Client: My target is the HigA family addiction module antitoxin from Corynebacterium.

Target sequence: MTSSIITNKGEESSDIVPVPHPGEVLREEFLEPLGLTQYRLAKDIFSSKSQISKLVRGRIGLSAEMALRLSAYFGNSAE

Starting minibinder: EKSLFEELRKLAKRNPVAADIANLFKFLEVAYEKGFFSKKKLIKLLKKGFKYLLKKGKFSKKEKKRLKKAFKRRIRRIKKSKRQ

The two are predicted to dock like this:
Amino acid sequence: MTSSIITNKGEESSDIVPVPHPGEVLREEFLEPLGLTQYRLAKDIFSSKSQISKLVRGRIGLSAEMALRLSAYFGNSAE
Amino acid sequence: EKSLFEELRKLAKRNPVAADIANLFKFLEVAYEKGFFSKKKLIKLLKKGFKYLLKKGKFSKKEKKRLKKAFKRRIRRIKKSKRQ
């Protein structure tokens, strides 16, 4: 009974697959189709590669400031 | 009757998932308004974010019902828009 039920793996795998974190939306719908690296995005919006990486991996949430910077960046380049 | 954004902003005060999704939706709608993608694409992306919200937000049954109603209204308004 010491299946440590849960301690190790089961909990994580059940929640990940069907619905992406908001940062995954950024990666899948913006970065990949445009061929834009996380490094280049970070440089262009005056952030850091570390911050963008954490966002796309779901390690941090999408802050209001980041959302504004992304909106300005992608809206201006809609051409 | 509260808009989707008003519902999300209220929840965001104590729910980080709601805050994340409110910010995502603002980003997506601004990008759409500036011509980054079509109305159809906007709706698709909003639905993805909404599914995430319901899955991860740990809302009560009542909260989910209110959110679904507000989201459905928002999508309907977007579809009725003559923009494209």
């Amino acid at each position: 009974m010491t299946s440590s039920i849960i301690t190790n793996k089961g909990e994580e795998s059940s929640d990940i697959v069907p619905v992406p974190h908001p940062g995954e939306v950024l990666r899948e719908e913006f970065l990949e189709p445009l061929g834009l690296t996380q490094y280049r995005l970070a440089k262009d919006i005056f952030s850091s590669k570390s911050q963008i990486s954490k966002l796309v991996r779901g390690r941090i949430g999408l802050s209001a400031e980041m959302a504004l910077r992304l909106s300005a960046y992608f809206g201006n380049s809609a051409e | 009757e509260k808009s989707l954004f008003e519902e999300l902003r209220k929840l965001a005060k104590r729910n980080p998932v709601a805050a994340d999704i409110a910010n995502l939706f603002k980003f997506l709608e601004v990008a759409y308004e500036k011509g980054f993608f079509s109305k159809k694409k906007l709706i698709k992306l909003l639905k993805k974010g909404f599914k995430y919200l319901l899955k991860k937000g740990k809302f009560s049954k009542k909260e989910k019902k209110r959110l679904k109603k507000a989201f459905k209204r928002r999508i309907r308004r977007i579809k009725k828009s003559k923009r494209q």

Consultant: Every structure here is computed, and each verdict on binding comes from judging those models, with nothing measured.

Client: What does p.Phe27Met + p.Phe37Tyr + p.Lys48Ser + p.Tyr52Phe do to the binder?

Consultant: Phe27, in the binder's second helix, sits against target Phe30, Leu70, Ser71 and Phe74. Loop residue Phe37 also meets target Phe30. In the third helix, Lys48 pairs with target Glu29, and Tyr52 covers target Val19 through Pro22. The modelled interface deteriorates, leaving no reliable pose. Losing a ring and a charge pair could both matter, but the mutations are not separated.

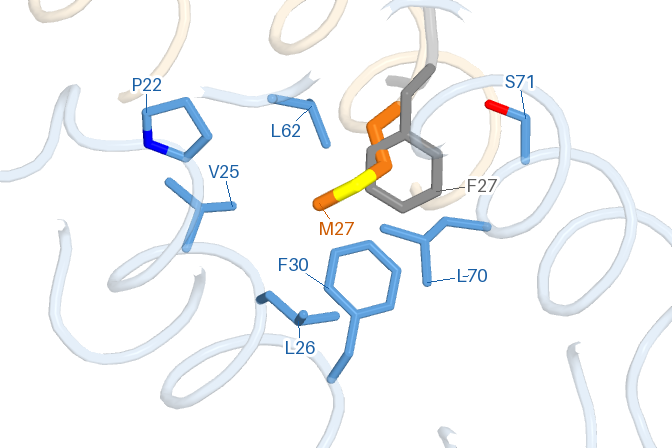
Close-up of p.Phe27Met near target Phe30, Leu70 and Ser71, with the old side chain gray, the new one orange and target residues blue. In every panel, a dashed line is a polar contact in that particular model; some don't hold up in repeat predictions, and the text doesn't count them.

Client: And p.Phe27Asn alone?

Consultant: This replaces the ring lying on that same largely nonpolar patch. Predicted binding is far weaker, with no dependable placement. A small polar amide probably cannot cover the surface the ring buries.

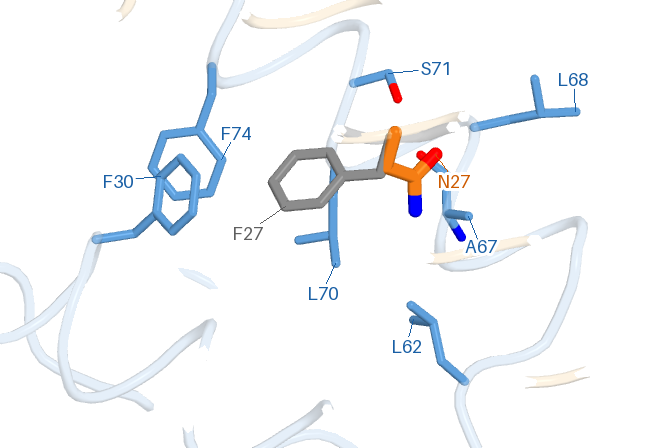
p.Phe27Asn overlaid on the parent's pose, near target Phe30, Leu70 and Phe74.

Client: What about p.Asp20Val + p.Asn23Met + p.Leu28Trp + p.Phe36Gln?

Consultant: Asp20 and Asn23 hydrogen-bond to the backbone of target Leu62, while Leu28 and Phe36 both touch target Phe30. The set is expected to hurt, and the pose becomes uncertain. Removing the polar side chains beside that backbone is one plausible cause.

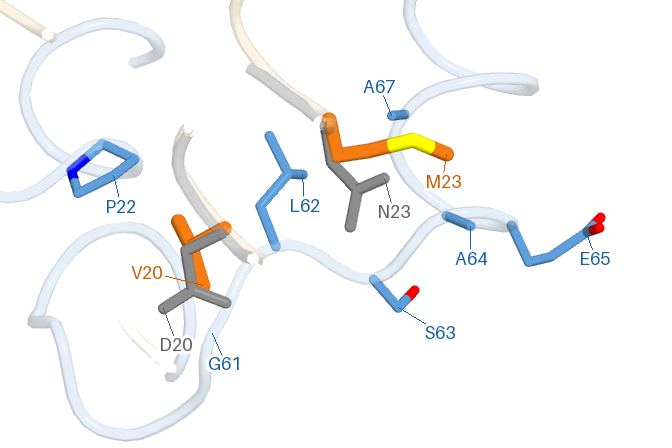
p.Asn23Met and p.Asp20Val overlaid on the parent's pose, near target Gly61, Leu62 and Ser63.

Client: How does p.Lys48Arg fare?

Consultant: Lys48 forms a salt bridge with target Glu29. The modelled interface improves greatly, making this the parent sequence. Arg48 pairs with target Glu28 and lies against target Pro20 and Val25, while binder Lys55 gains contact with target Val19. Arginine's longer reach and flat charged tip may let it combine pairing with packing.

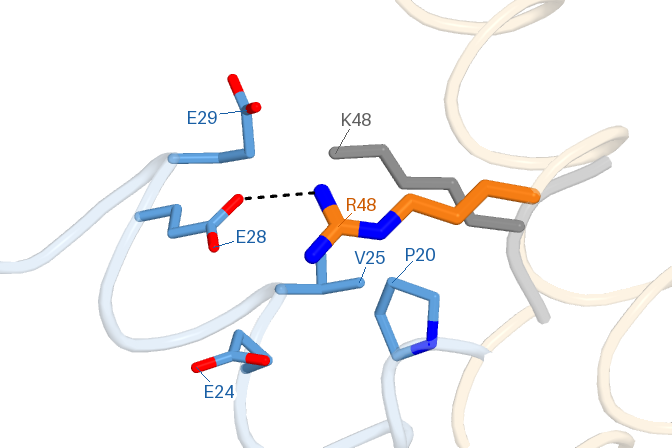
p.Lys48Arg with target Pro20, Val25, Glu28 and Glu29.

Client: What follows from p.Leu24Val + p.Lys26Met + p.Arg48Leu?

Consultant: Leu24 nestles against target Pro22, Val25 and Leu62, Lys26 grazes target Leu68 and Ser71, and Arg48 pairs with target Glu28. Predicted binding is much weaker, and no convincing pose emerges. Valine may fall short of the nonpolar patch, and leucine cannot form a salt bridge.

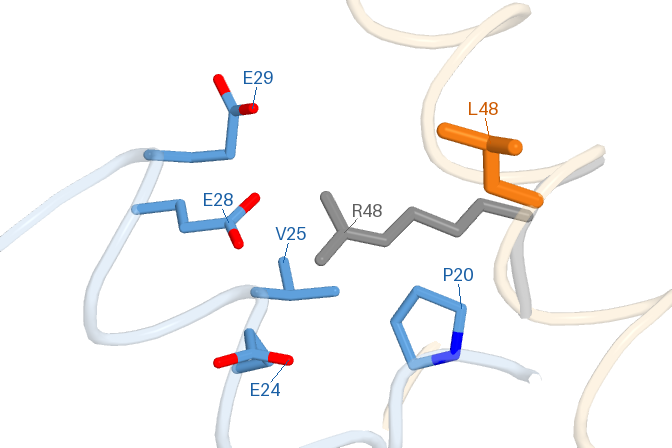
p.Arg48Leu overlaid on the parent's pose, near target Glu28 and Glu29.

Client: What about p.Ala31Leu?

Consultant: Ala31, in the second helix, touches target Phe30. Predicted binding is essentially unchanged, so the parent sequence stays. Leucine also reaches target Ser71 and Phe74, but the extra contact brings no evident benefit.

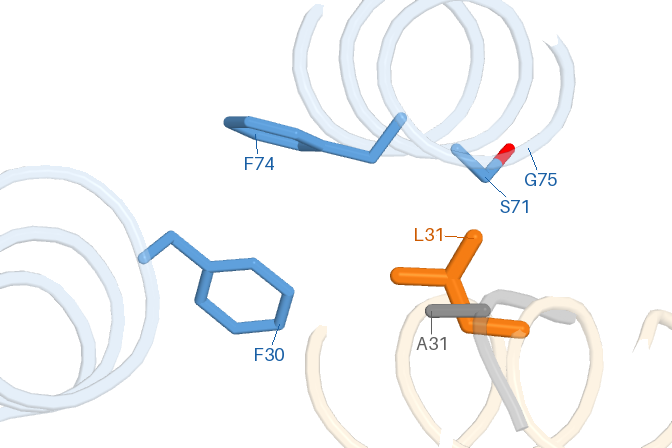
p.Ala31Leu with target Phe30, Ser71 and Phe74.

Client: And p.Lys56Glu?

Consultant: Lys56, in the third helix, has no consistent target contact. The modelled interface holds level, and the mutation is not kept. Glu56 only brushes target Val19, so charge probably matters little here.

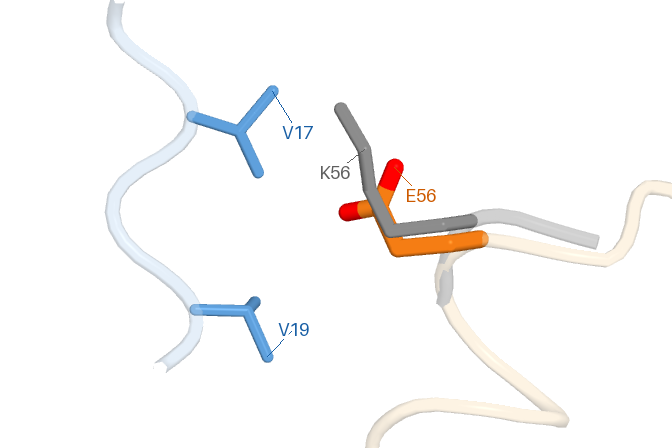
p.Lys56Glu with target Val17 and Val19.

Client: How about p.Leu24Phe + p.Ala31Leu + p.Lys44Arg?

Consultant: Leu24 meets target Pro22, Val25 and Leu62, Ala31 meets target Phe30, and Lys44 has no regular partner. This candidate is expected to help and becomes the parent sequence. Phe24 keeps leucine's neighbours, Leu31 adds target Ser71 and Phe74, and Arg44 pairs with target Glu29 as binder Lys41 lets go. Binder Leu45 gains target Phe30, while Arg48 leaves target Val25. Since p.Ala31Leu alone is neutral, fuller packing at 24 or the new salt bridge may contribute, though neither is isolated.

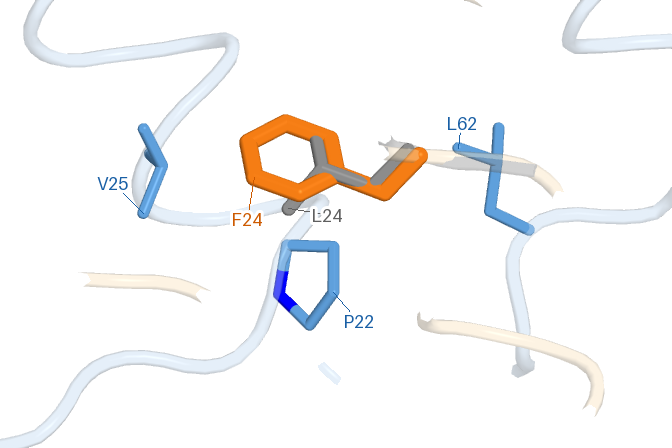
p.Leu24Phe with target Pro22, Val25 and Leu62.

Client: What happens with p.Phe24Met + p.Arg48Glu + p.Lys51Arg?

Consultant: Phe24 covers the patch around target Pro22, Arg48 now pairs with target Glu28 and Glu29, and Lys51 touches target Val19. The modelled interface deteriorates sharply, with no trustworthy pose. Placing a negative charge beside those glutamates is a likely contributor.

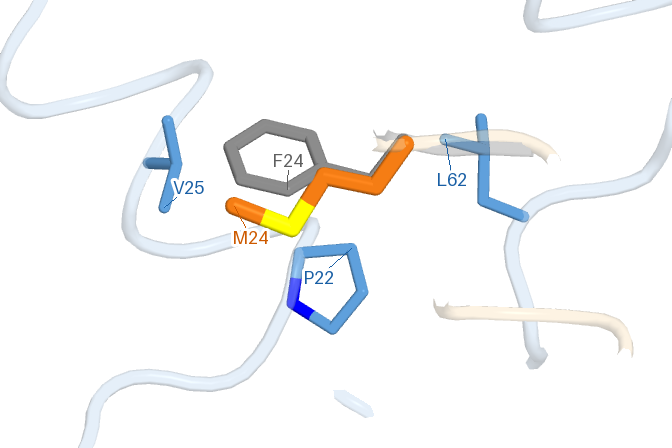
p.Phe24Met with target Pro22, Val25 and Leu62.

Client: And p.Ala19Asn + p.Phe27Ser + p.Tyr52Thr?

Consultant: Ala19 skims target Leu62, Phe27 occupies the patch around target Phe74, and Tyr52 spans target Val19 through Pro22. Predicted binding is far weaker, and the placement is unresolved. Exchanging both rings for small polar groups probably sacrifices too much packing.

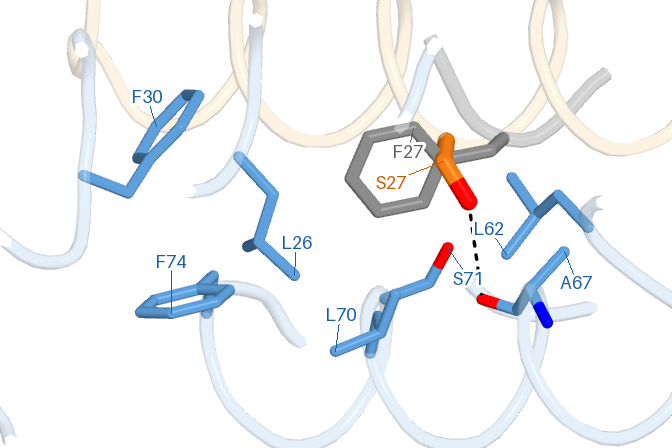
p.Phe27Ser with target Phe30, Leu70 and Phe74.

Client: What of p.Phe24Leu + p.Leu31Pro + p.Arg48Lys?

Consultant: Phe24 rests on target Pro22, Val25 and Leu62, Leu31 on target Phe30, Ser71 and Phe74, and Arg48 bridges to the target glutamates. These are expected to hurt badly. The binder shifts: Leu24 only grazes target Leu62, and Lys48 touches target Pro20 without a salt bridge. Pro31 keeps its neighbours and adds target Gly75, but proline lacks the backbone hydrogen a helix needs and may distort it.

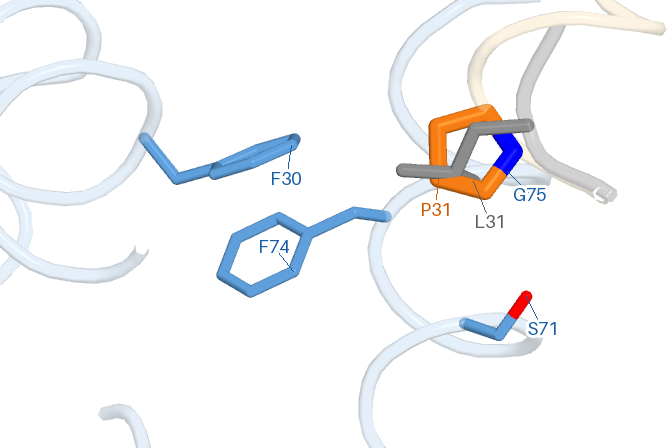
p.Leu31Pro with target Phe30, Ser71, Phe74 and Gly75.

Client: What does p.Phe24Ser do alone?

Consultant: It removes the ring from target Pro22, Val25 and Leu62. The modelled interface deteriorates severely, and no pose is credible. Serine is probably too small and polar for this nonpolar surface.

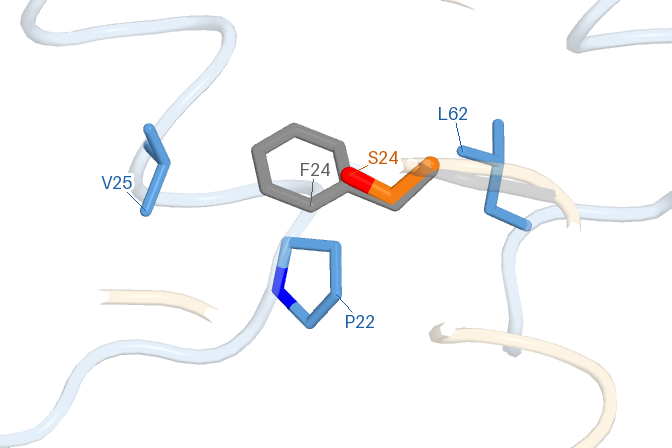
p.Phe24Ser overlaid on the parent's pose, near target Pro22, Val25 and Leu62.

Client: How about p.Val30Thr + p.Phe36Val + p.Arg48Lys + p.Lys55Ala?

Consultant: Val30 touches target Ser71, and Phe36 touches target Phe30, Phe74 and Ala78. Arg48 pairs with both target glutamates, and Lys55 grazes target Asp15. Predicted binding is stronger, so this becomes the parent sequence. Thr30 stays on target Ser71, Val36 retains only target Ala78, Lys48 pairs with target Glu29, and Ala55 brushes target Val19. The contacts do not explain the gain, but lysine evidently suffices at 48 in this setting.

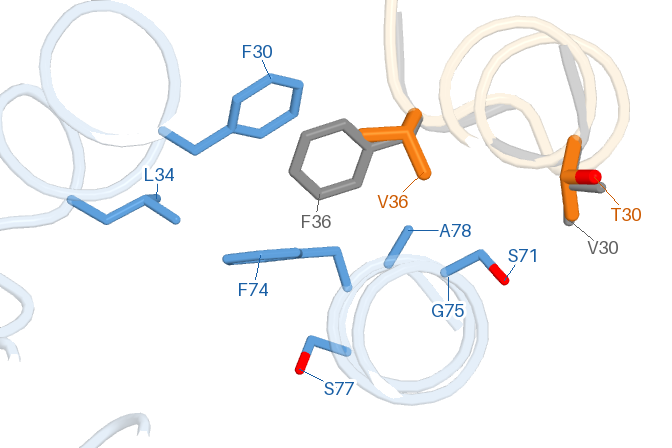
p.Phe36Val and p.Val30Thr with target Ser71, Phe74 and Ala78.

Client: And p.Asp20Tyr + p.Phe24Asn + p.Phe27Tyr + p.Leu28Phe?

Consultant: Asp20 bonds to the backbone of target Leu62, Phe24 and Phe27 cover their nonpolar patches, and Leu28 skims target Phe30. Predicted binding is much weaker, without a settled pose. Asparagine at 24 may repeat serine's problem, so tyrosine at 27 cannot be judged separately.

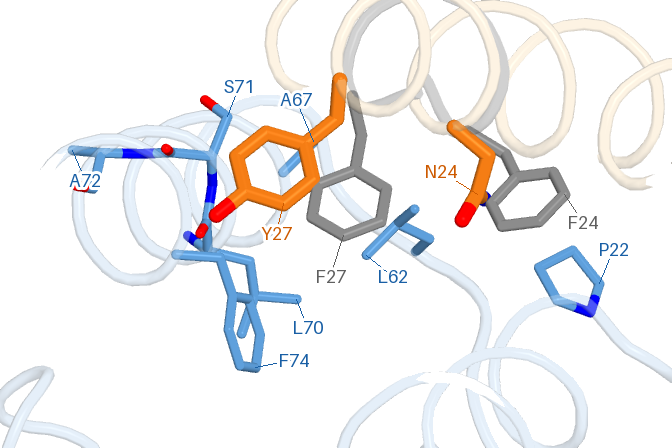
p.Phe27Tyr and p.Phe24Asn overlaid on the parent's pose, near target Pro22, Leu62 and Phe74.

Client: What about p.Asn23Val + p.Phe24Leu + p.Leu31Gln + p.Lys51Arg?

Consultant: Asn23 bonds to the backbone of target Leu62, beside Phe24. Leu31 meets target Phe30, Ser71 and Phe74, and Lys51 grazes target Val19. The modelled interface deteriorates greatly, leaving the placement uncertain. Valine's side chain cannot hydrogen-bond, and glutamine brings polarity to an aromatic patch; either could contribute.

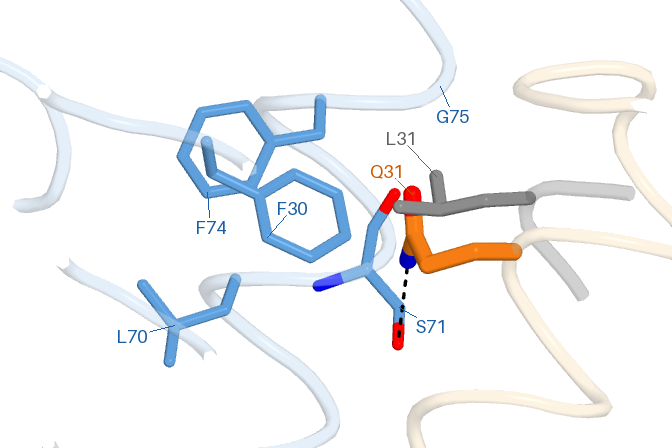
p.Leu31Gln with target Phe30, Ser71 and Phe74.

Client: How does p.Leu4Ile + p.Asp20Ser + p.Phe37Ile + p.Ser38Gly fare?

Consultant: Leu4 and Ser38 have no lasting target contact. Asp20 touches target Gly61 and bonds to the backbone of target Leu62, while Phe37 meets target Phe30. The modelled interface improves, and all these mutations enter the parent sequence. Ser20 and Ile37 preserve the old contacts, and binder Val36 gains target Gly75. Serine may suit that backbone by bonding without a charge, but the credit cannot be assigned.

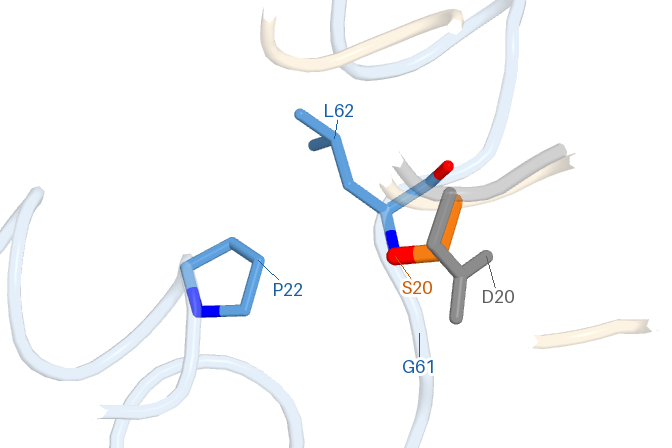
p.Asp20Ser with target Pro22, Gly61 and Leu62.

Client: And p.Leu31Phe?

Consultant: Leu31 lies against target Phe30, Ser71 and Phe74. This mutation is expected to hurt considerably. Phe31 keeps those neighbours, binder Val36 loses target Gly75, and binder Lys41 regains target Glu29. Those changes hardly explain so large a drop, though the ring may crowd a space that accepts alanine or leucine.

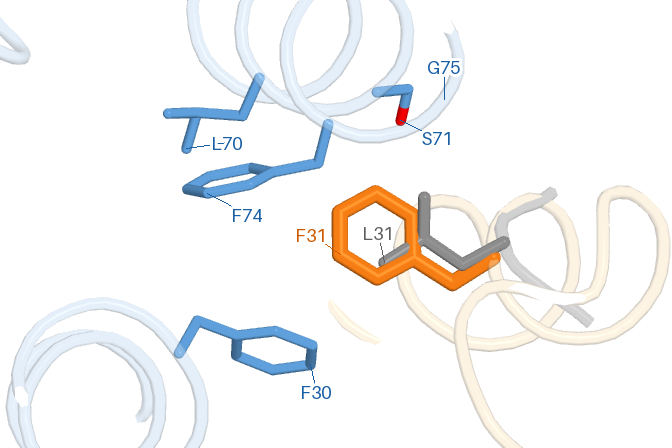
p.Leu31Phe with target Phe30, Ser71 and Phe74.

Client: What about p.Ser3Thr + p.Arg9Glu + p.Gln84Asn?

Consultant: None of these binder residues regularly touches the target. Predicted binding stays about the same, and the parent sequence stands. The replacements make no steady contact either, which probably explains the indifference, although binder Val36 loses target Ala78.

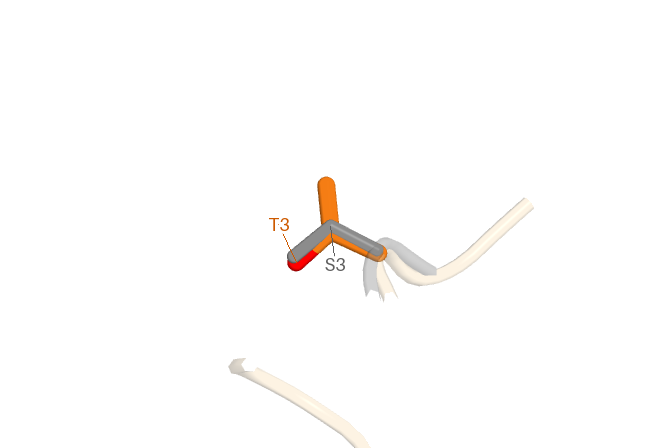
p.Ser3Thr, with no target residue close enough to draw.

Client: And p.Phe27Glu + p.Arg44His + p.Lys51Arg + p.Lys56Gln?

Consultant: Phe27 covers the patch around target Phe74, Arg44 pairs with target Glu29, and Lys51 and Lys56 graze target Val19 and Ser14, respectively. Predicted binding is far weaker, with no reliable pose. Burying a charge at 27 is probably costly, and mostly neutral histidine is a poor salt-bridge partner.

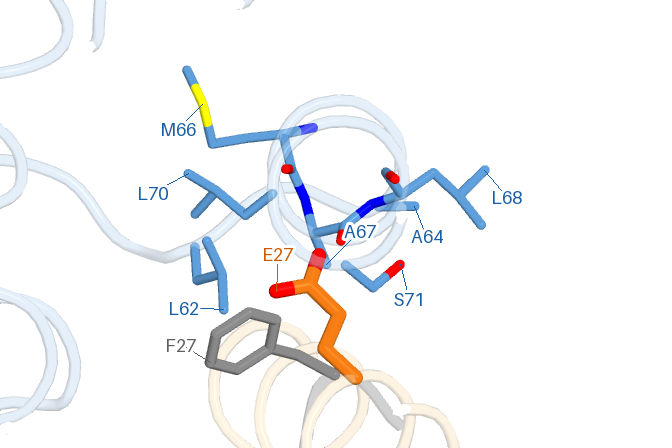
p.Phe27Glu overlaid on the parent's pose, near target Leu62, Leu70 and Ser71.

Client: Which design comes out best overall?

Consultant: The candidate that introduces p.Leu4Ile + p.Asp20Ser + p.Phe37Ile + p.Ser38Gly, which also inherits p.Leu24Phe + p.Val30Thr + p.Ala31Leu + p.Phe36Val + p.Lys44Arg + p.Lys55Ala. Its interface is confidently modelled, and predicted binding is far stronger than at the start.

Final sequence: EKSIFEELRKLAKRNPVAASIANFFKFLETLYEKGVIGKKKLIRLLKKGFKYLLAKGKFSKKEKKRLKKAFKRRIRRIKKSKRQ

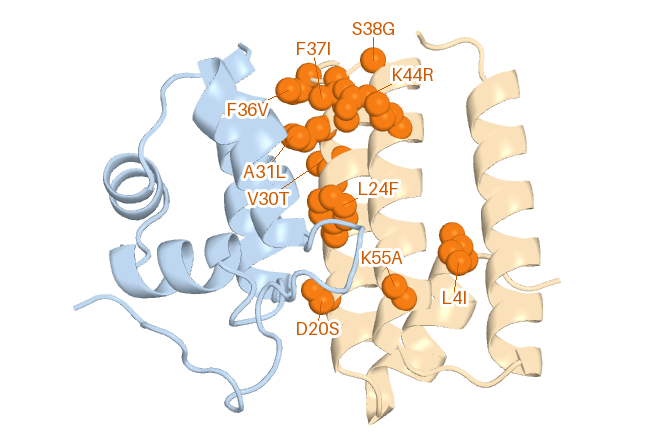
The whole final complex, with the target pale blue, the binder pale orange and side chains that differ from the start as orange spheres.

Client: So what does this target want from a binder?

Consultant: The predictions favor large nonpolar side chains on the binder's second helix: Phe24 against target Pro22, Val25 and Leu62, and Phe27 against target Phe30, Leu70, Ser71 and Phe74. Single mutations support both positions. Alanine or leucine suits position 31, and smaller branched residues are accommodated at 36 and 37.

Around that core, the favored design has polar Ser20 and Asn23 bonding to the backbone of target Leu62, Tyr52 covering target Val19 through Pro22, and positive charges at 44 and 48 facing target Glu29. Whether arginine or lysine serves better at 48 appears to depend on its surroundings.

The predictions argue against small polar residues at 24 or 27 and phenylalanine at 31. Less certainly, because the evidence comes from combined mutations, they also disfavor proline within the second helix, a charge at 27 and loss of the positive charge at 48.